# Mutating a minibinder against beta/gamma crystallin

The target is a beta/gamma crystallin from Streptomycetaceae.

Target sequence: MLSRRTPLRVAVAALGAAAALALTTSAPAFAANEGDHWLSTPNCTADQKIELHLYTDGLYHDFQAINPTRTDGHCEFALLDGRFGWDSYSGAESPWYYDGPGHSYQAYVVDHTAGQVVYGIRN

Starting binder: MDPSAIRAAFRAMPLEERIEEFLEYVRSYPNDDRVEPQLRHIIEQYFSEDERREVLAAYERVLREKARR

Backbone model:
Amino acid sequence: MLSRRTPLRVAVAALGAAAALALTTSAPAFAANEGDHWLSTPNCTADQKIELHLYTDGLYHDFQAINPTRTDGHCEFALLDGRFGWDSYSGAESPWYYDGPGHSYQAYVVDHTAGQVVYGIRN
Amino acid sequence: MDPSAIRAAFRAMPLEERIEEFLEYVRSYPNDDRVEPQLRHIIEQYFSEDERREVLAAYERVLREKARR
Repeated sequence: MLSRRTPLRVAVAALGAAAALALTTSAPAFAANEGDHWLSTPNCTADQKIELHLYTDGLYHDFQAINPTRTDGHCEFALLDGRFGWDSYSGAESPWYYDGPGHSYQAYVVDHTAGQVVYGIRN
Repeated sequence: MDPSAIRAAFRAMPLEERIEEFLEYVRSYPNDDRVEPQLRHIIEQYFSEDERREVLAAYERVLREKARR
């Protein structure tokens, strides 16, 4: 909501430096989260996948999927944006979920045999 | 909170409140063939078979409202 920018105070004569710093600070707006983010427990493994997909606004936005690769039949794999999303005990890969502005999916692996939960990154 | 607990807490709410919360979630997306499968899957996971006719009718109403733009 509010930007926490700390603009350089330029007493008229240094305004250009503030503009340059603002451009510099905004150019790498993201450590890119696209890629594979592996989650493992003693009995469960899944890949939290984040990819840019073309959307109807003509721009590329992130989408996420969770792809289980190891399960003992008691692994719960989830990909949630708040309370809604994907939650499955099968070893099937989830659909791709829109993770653009206003949405922030996070993967979960619940190992019910070991009694452990691991959390993915929240994008 | 783990995913099963989140879903259980949702299911403990009255159906009318659950539908309204889900419809607000639907409205946070534009109409798009790319997102419709994920939203339909959420209906399957978060609403019982007995509830599904009412939820789908409400969902389709929201889609028609959004398409009039």

Every structure and outcome here reflects a computer's prediction of the interface, not a laboratory measurement.

## 1. Y25L

The binder's Y25, in helix 2, hydrogen-bonds to the target's D81 and Y105 and rests against D81 and F84. What does Y25L do?

Predicted affinity falls, and the starting binder remains the working design. Leucine still touches target F84, but binder F22 no longer does. The likely cost is the missing hydroxyl, without which the bonds to D81 and Y105 cannot form.

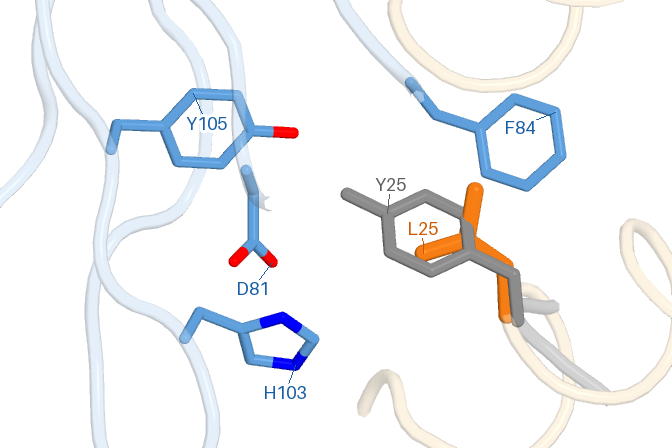
Y25L, with the old side chain in gray, the new one in orange, and target D81, F84, H103 and Y105 in blue. In every panel, a dashed line is a polar contact in that particular model; the text counts only contacts that most of the models share.

## 2. Q38F and Y46F

In binder helix 3, Q38 touches target Y97 and hydrogen-bonds to Y105 and the Y98 backbone. Binder Y46 lies against target R83 and F84 and bonds to the R83 and G85 backbone. How does a mutant with phenylalanine at both positions fare?

Its predicted affinity falls, so it is dropped. F38 contacts target P95 and Y97, and F46 still meets R83 and F84, but neither makes hydrogen bonds. That loss probably matters, though the mutations' separate effects are unknown.

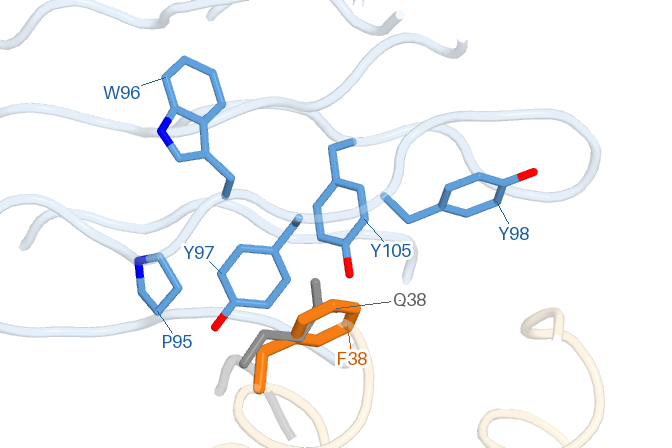
Q38F beside target P95, W96, Y97, Y98 and Y105.

## 3. H41R

Binder H41, in helix 3, leans on target W86. What follows from H41R?

Predicted affinity rises, and H41R enters the working design. Arginine leaves W86 to lie against target P95 and hydrogen-bond to Y97. Its length and polar tip seem to reach a partner that histidine does not.

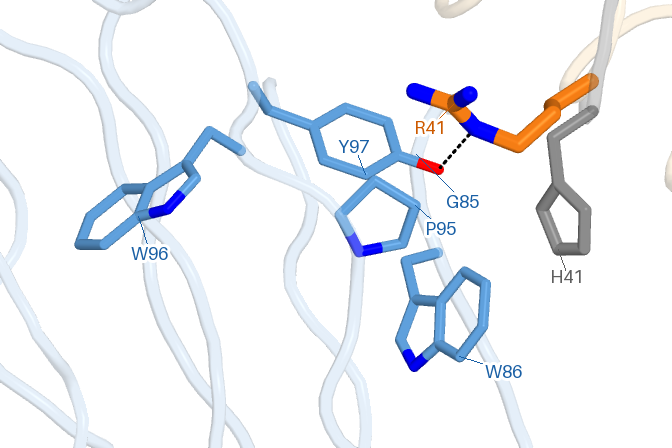
H41R with target W86, P95, W96 and Y97.

## 4. F10E and R41L

Binder F10, in helix 1, contacts target R83 and F84, while binder R41 engages target P95 and Y97. What happens when F10E and R41L are combined?

The pair lowers predicted affinity and is not kept. E10 forms a salt bridge with target R83 but loses F84, and L41 only grazes P95, with no bond to Y97. Either mutation could be responsible.

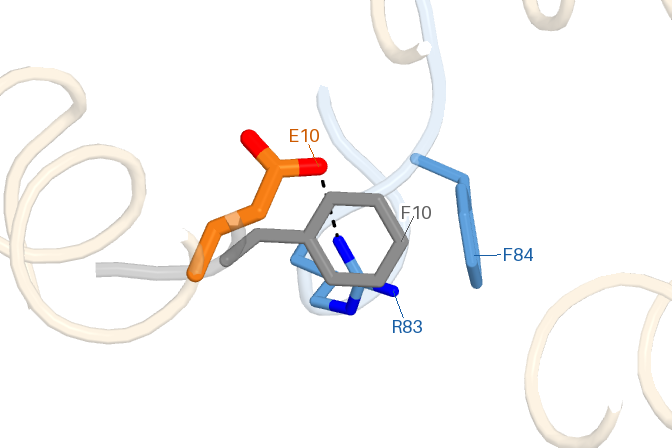
F10E next to target R83 and F84.

## 5. D2S and E16A

Near the binder's N-terminus, D2 brushes target V110 and V117. Binder E16, in helix 2, has no lasting target contact. Do D2S and E16A make a difference?

Yes: predicted affinity rises, and both join H41R in the working design. S2 only skims target V110 and A16 has no steady partner, but target E76 gains packing from binder P3 and a backbone hydrogen bond from binder S4. Removing negative charge may help helix 1 settle near this acidic residue, although neither mutation can be credited alone.

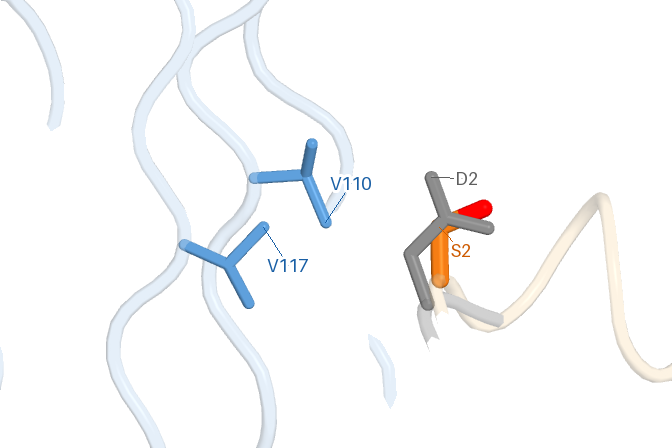
D2S near target V110 and V117.

## 6. F10V

The ring of binder F10 sits against target R83 and F84. How does the smaller side chain of F10V compare?

Predicted affinity holds about level, and the working design keeps F10. Valine touches target R83 but not F84, and a few packing contacts elsewhere lapse. The aromatic ring appears dispensable when a small nonpolar group replaces it.

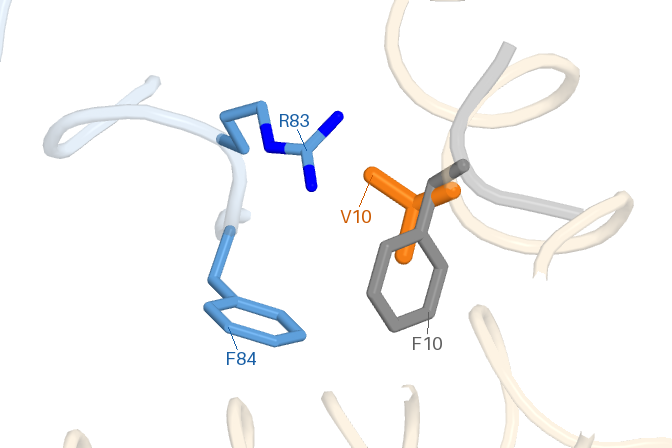
F10V alongside target R83 and F84.

## 7. S4H and P30F

Binder S4 makes a backbone hydrogen bond to target E76, and binder P30, in the loop after helix 2, nestles against target Y55 and Y98. Where do S4H and P30F take the design?

Predicted affinity falls sharply, and both are discarded. H4 hardly reaches target E76, while F30 keeps Y55 but loses Y98. Binder R34 also loses its bond to target H53. Replacing a rigid proline may unsettle the loop, but the disturbance in helix 1 could matter as much.

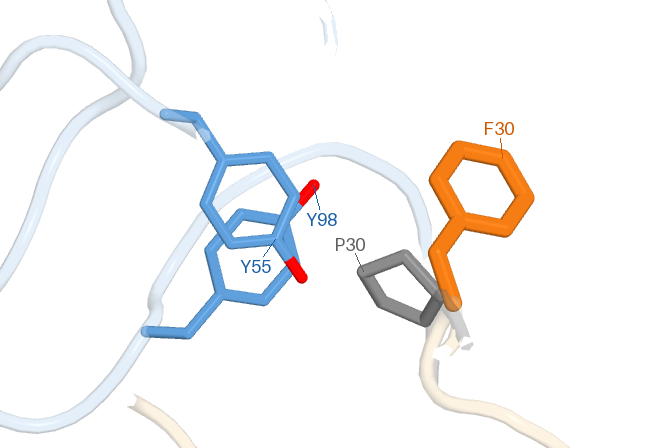
P30F with target Y55 and Y98.

## 8. R34F and L63I

Binder R34, in helix 3, hydrogen-bonds to target H53 and the L54 backbone and lies along Y55 and F63. Binder L63, in helix 4, has no stable target contact. What is the effect of R34F with L63I?

A fall in predicted affinity leaves the working design unchanged. F34 retains the packing without the hydrogen bonds, and I63 stays off the interface. The lost bonds may contribute, but this mutant does not isolate them.

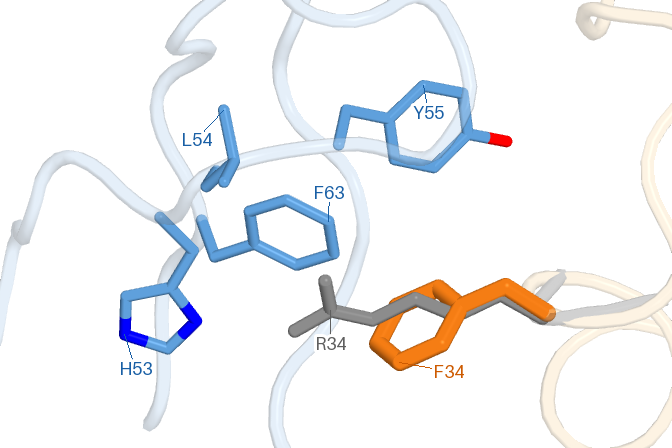
R34F among target H53, L54, Y55 and F63.

## 9. Y46R

Binder Y46 rests on target R83 and F84 while bonding to the R83 and G85 backbone. What does Y46R bring?

Predicted affinity falls, so tyrosine stays. Arginine keeps the bond to target R83 and adds a salt bridge with D87, but gives up the G85 bond and the packing. The new charge pair apparently cannot replace a ring and hydroxyl acting together.

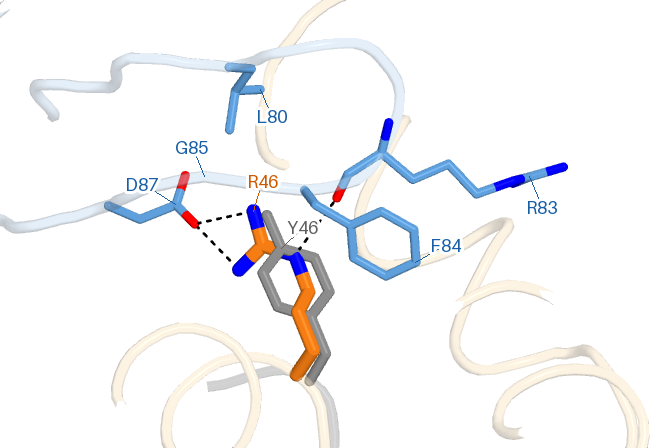
Y46R near target R83, F84, G85 and D87.

## 10. A5L and R34F

Binder A5, in helix 1, makes no persistent target contact, whereas binder R34 bonds to target H53 and L54 and touches Y55 and F63. How do A5L and R34F perform together?

This mutant's predicted affinity falls, and it is set aside. L5 finds no partner, and F34 lies against target Y55 and T56. Nothing seems to compensate for arginine's lost bonds, though A5L may have a cost of its own.

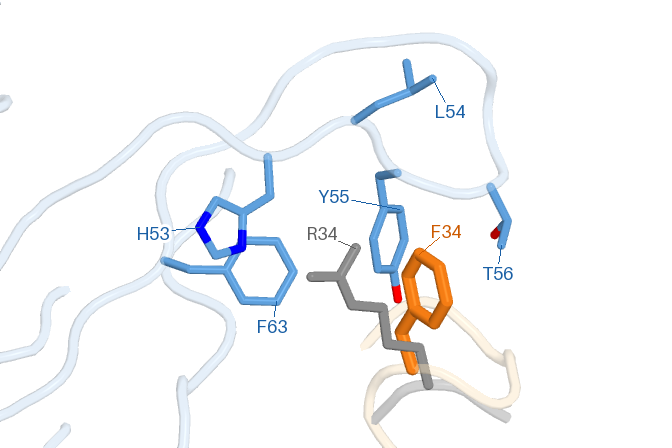
R34F beside target H53, L54, Y55, T56 and F63.

## 11. R34F and R61E

Binder R61, in helix 4, sits outside the interface, while binder R34 engages target H53, L54, Y55 and F63. What if R34F is paired with R61E?

Predicted affinity falls steeply, and neither is carried forward. F34 meets target Y55 and T56 without hydrogen bonds, and binder S4 loses its bond to target E76. E61 has no steady target contact, so the contacts leave the size of the fall unexplained. The charge reversal may act indirectly.

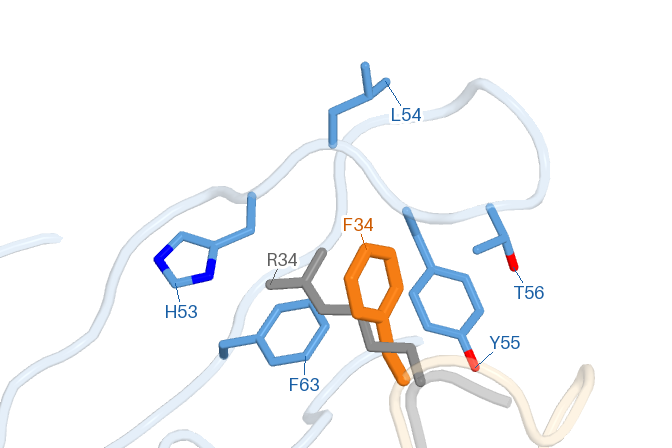
R34F shown with target H53, L54, Y55, T56 and F63.

## 12. F10E

Binder F10 offers a nonpolar surface to target R83 and F84. What does F10E do by itself?

It causes a large fall in predicted affinity and is rejected. E10 touches target R83 and forms a salt bridge with it, but binder I6 and E21 stop packing against that arginine. Because valine gives up target F84 with little effect, the likelier problem is a charge that disrupts the cluster around R83.

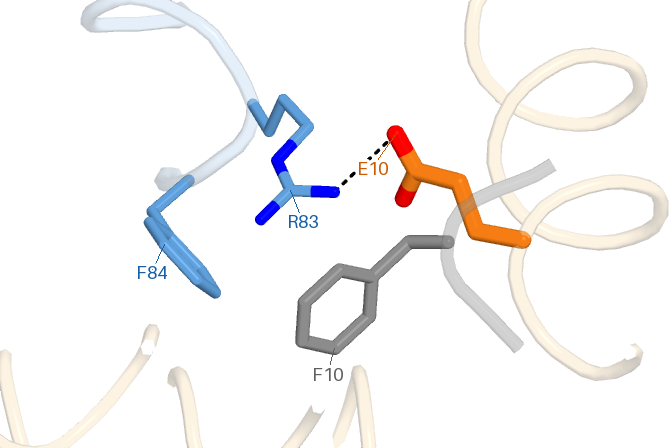
F10E with target R83 and F84.

## 13. R64A

Binder R64, in helix 4, has no regular partner on the target. Does R64A matter?

Predicted affinity is essentially unchanged, and the working design retains R64. Alanine is likewise out of contact, suggesting that this side chain contributes little to the interface.

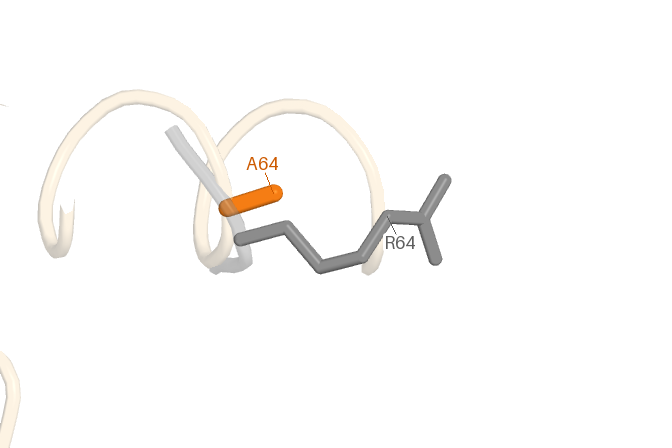
R64A, with no target residue near enough to draw.

## 14. A9L and R34F

Binder A9, in helix 1, just grazes target R83, and binder R34 bonds to target H53 and L54 beside Y55 and F63. What comes of A9L plus R34F?

Predicted affinity falls, and the working design stands. Despite its size, L9 still only grazes target R83. F34 touches Y55 and F63 without hydrogen bonds, and binder V35 loses target Y55. These losses plausibly contribute, with no new packing to offset them.

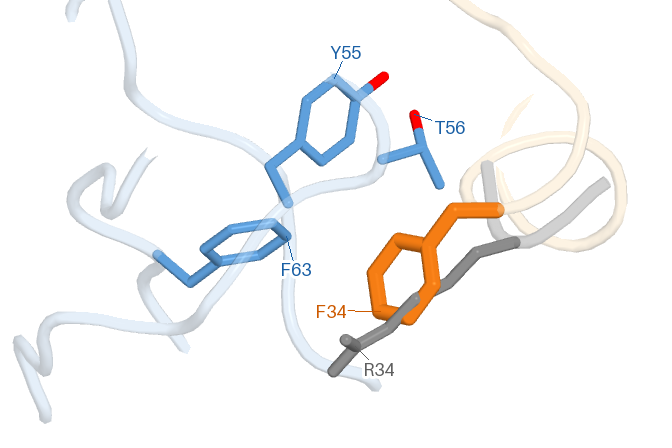
R34F near target Y55, T56 and F63, with the old binder overlaid on the new pose.

## 15. P3N and Y46F

Binder P3, in helix 1, sits on a patch formed by target E76, A78, L80, Y108 and V110. Binder Y46 touches target R83 and F84 and bonds to the R83 and G85 backbone. How does the design respond to P3N and Y46F?

Predicted affinity falls a long way, so neither is adopted. N3 keeps only target Y108, and F46 contacts F84 and G85 without hydrogen bonds. Polar asparagine probably suits the largely nonpolar patch poorly, though the missing tyrosine hydroxyl may share the blame.

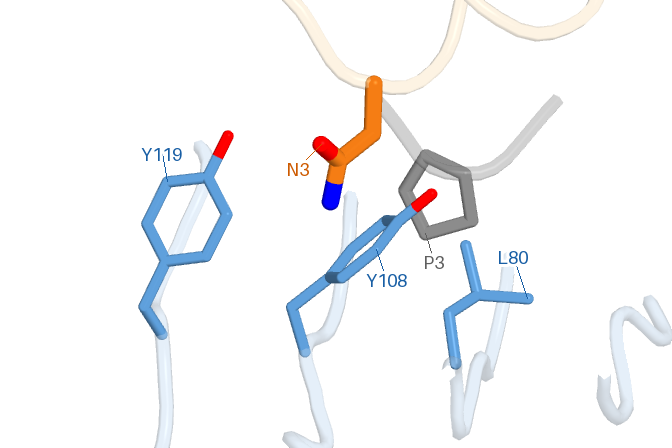
P3N with target L80, Y108 and Y119, the old binder superimposed on the new pose.

## 16. R34Y

Binder R34 combines hydrogen bonds to target H53 and L54 with packing against Y55 and F63. What is the result of R34Y?

The fall in predicted affinity is large, and arginine remains. Y34 touches only target F63, and its hydroxyl replaces neither bond. Binder Q38 and R41 also lose their bonds to target Y105 and Y97, respectively, suggesting a disturbance that spreads along helix 3.

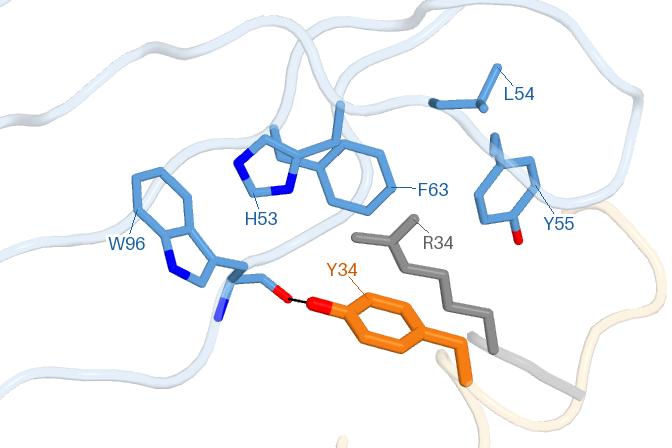
R34Y among target H53, L54, Y55, F63 and W96.

## 17. V26A and R34F

Binder V26, in helix 2, lacks a consistent target contact, while binder R34 reaches target H53, L54, Y55 and F63. How does V26A with R34F turn out?

Predicted affinity stays about the same, and the working design is not replaced. F34 rests on target Y55 and F63, and A26 makes no steady contact. Arginine's hydrogen bonds thus seem dispensable in some settings. V26A might let the binder adjust, but the contacts do not show why this pairing is tolerated.

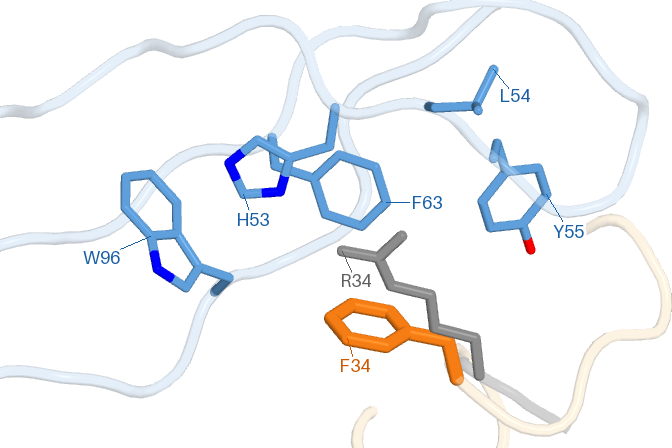
R34F alongside target H53, L54, Y55, F63 and W96.

## 18. Q38I

Binder Q38 lies against target Y97 and hydrogen-bonds to Y105 and the Y98 backbone. What does Q38I change?

Predicted affinity falls markedly, and glutamine is kept. Isoleucine touches target Y97 but cannot make those bonds. Binder R34 also loses target H53 and F63, and binder V35 loses target Y98. As the mutant containing Q38F also suggests, the amide probably helps hold helix 3 in place.

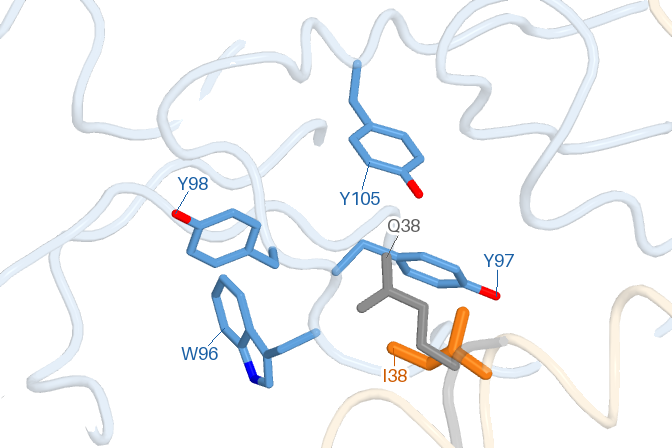
Q38I beside target W96, Y97, Y98 and Y105.

## What the target wants from a binder

The best design overall carries D2S, E16A and H41R. Its predicted affinity is far above that of the starting binder, and its interface is modelled with confidence.

Final binder: MSPSAIRAAFRAMPLAERIEEFLEYVRSYPNDDRVEPQLRRIIEQYFSEDERREVLAAYERVLREKARR

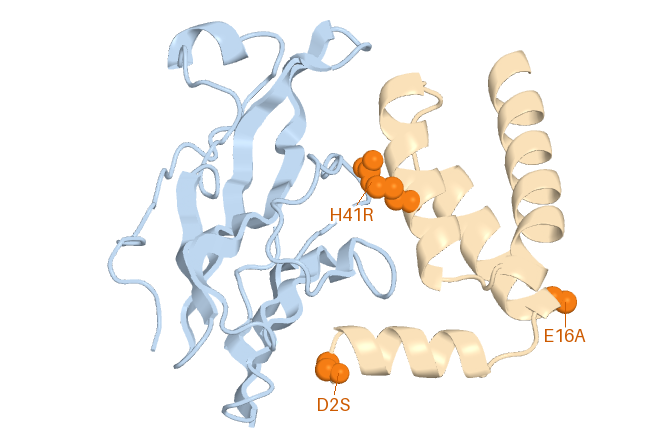
The final complex, with the target in pale blue, the binder in pale orange and the mutated side chains as orange spheres.

The predictions favor side chains that both pack and hydrogen-bond on this aromatic-rich surface. On the binder, that means tyrosine at 25 for target D81, F84 and Y105, and tyrosine at 46 for the target's R83 to G85 loop. It also means glutamine at 38 for target Y97, Y98 and Y105, and arginine at 41 for target P95 and Y97. Arginine is the safest choice at binder position 34, facing target H53 and L54, although phenylalanine is tolerated alongside V26A.

In binder helix 1, the predictions favor a nonpolar residue at 10, either phenylalanine or valine, against target R83. Keeping binder P3, S4 and P30 and having neutral residues at 2 and 16 also look favorable, though that evidence comes only from paired mutations.

The changes to avoid, by these predictions, are trading hydrogen-bonding side chains for purely hydrophobic ones, putting tyrosine at binder position 34, and gaining a salt bridge at the expense of packing, as F10E and Y46R do. No mutant with a change in binder helix 4 raises predicted affinity.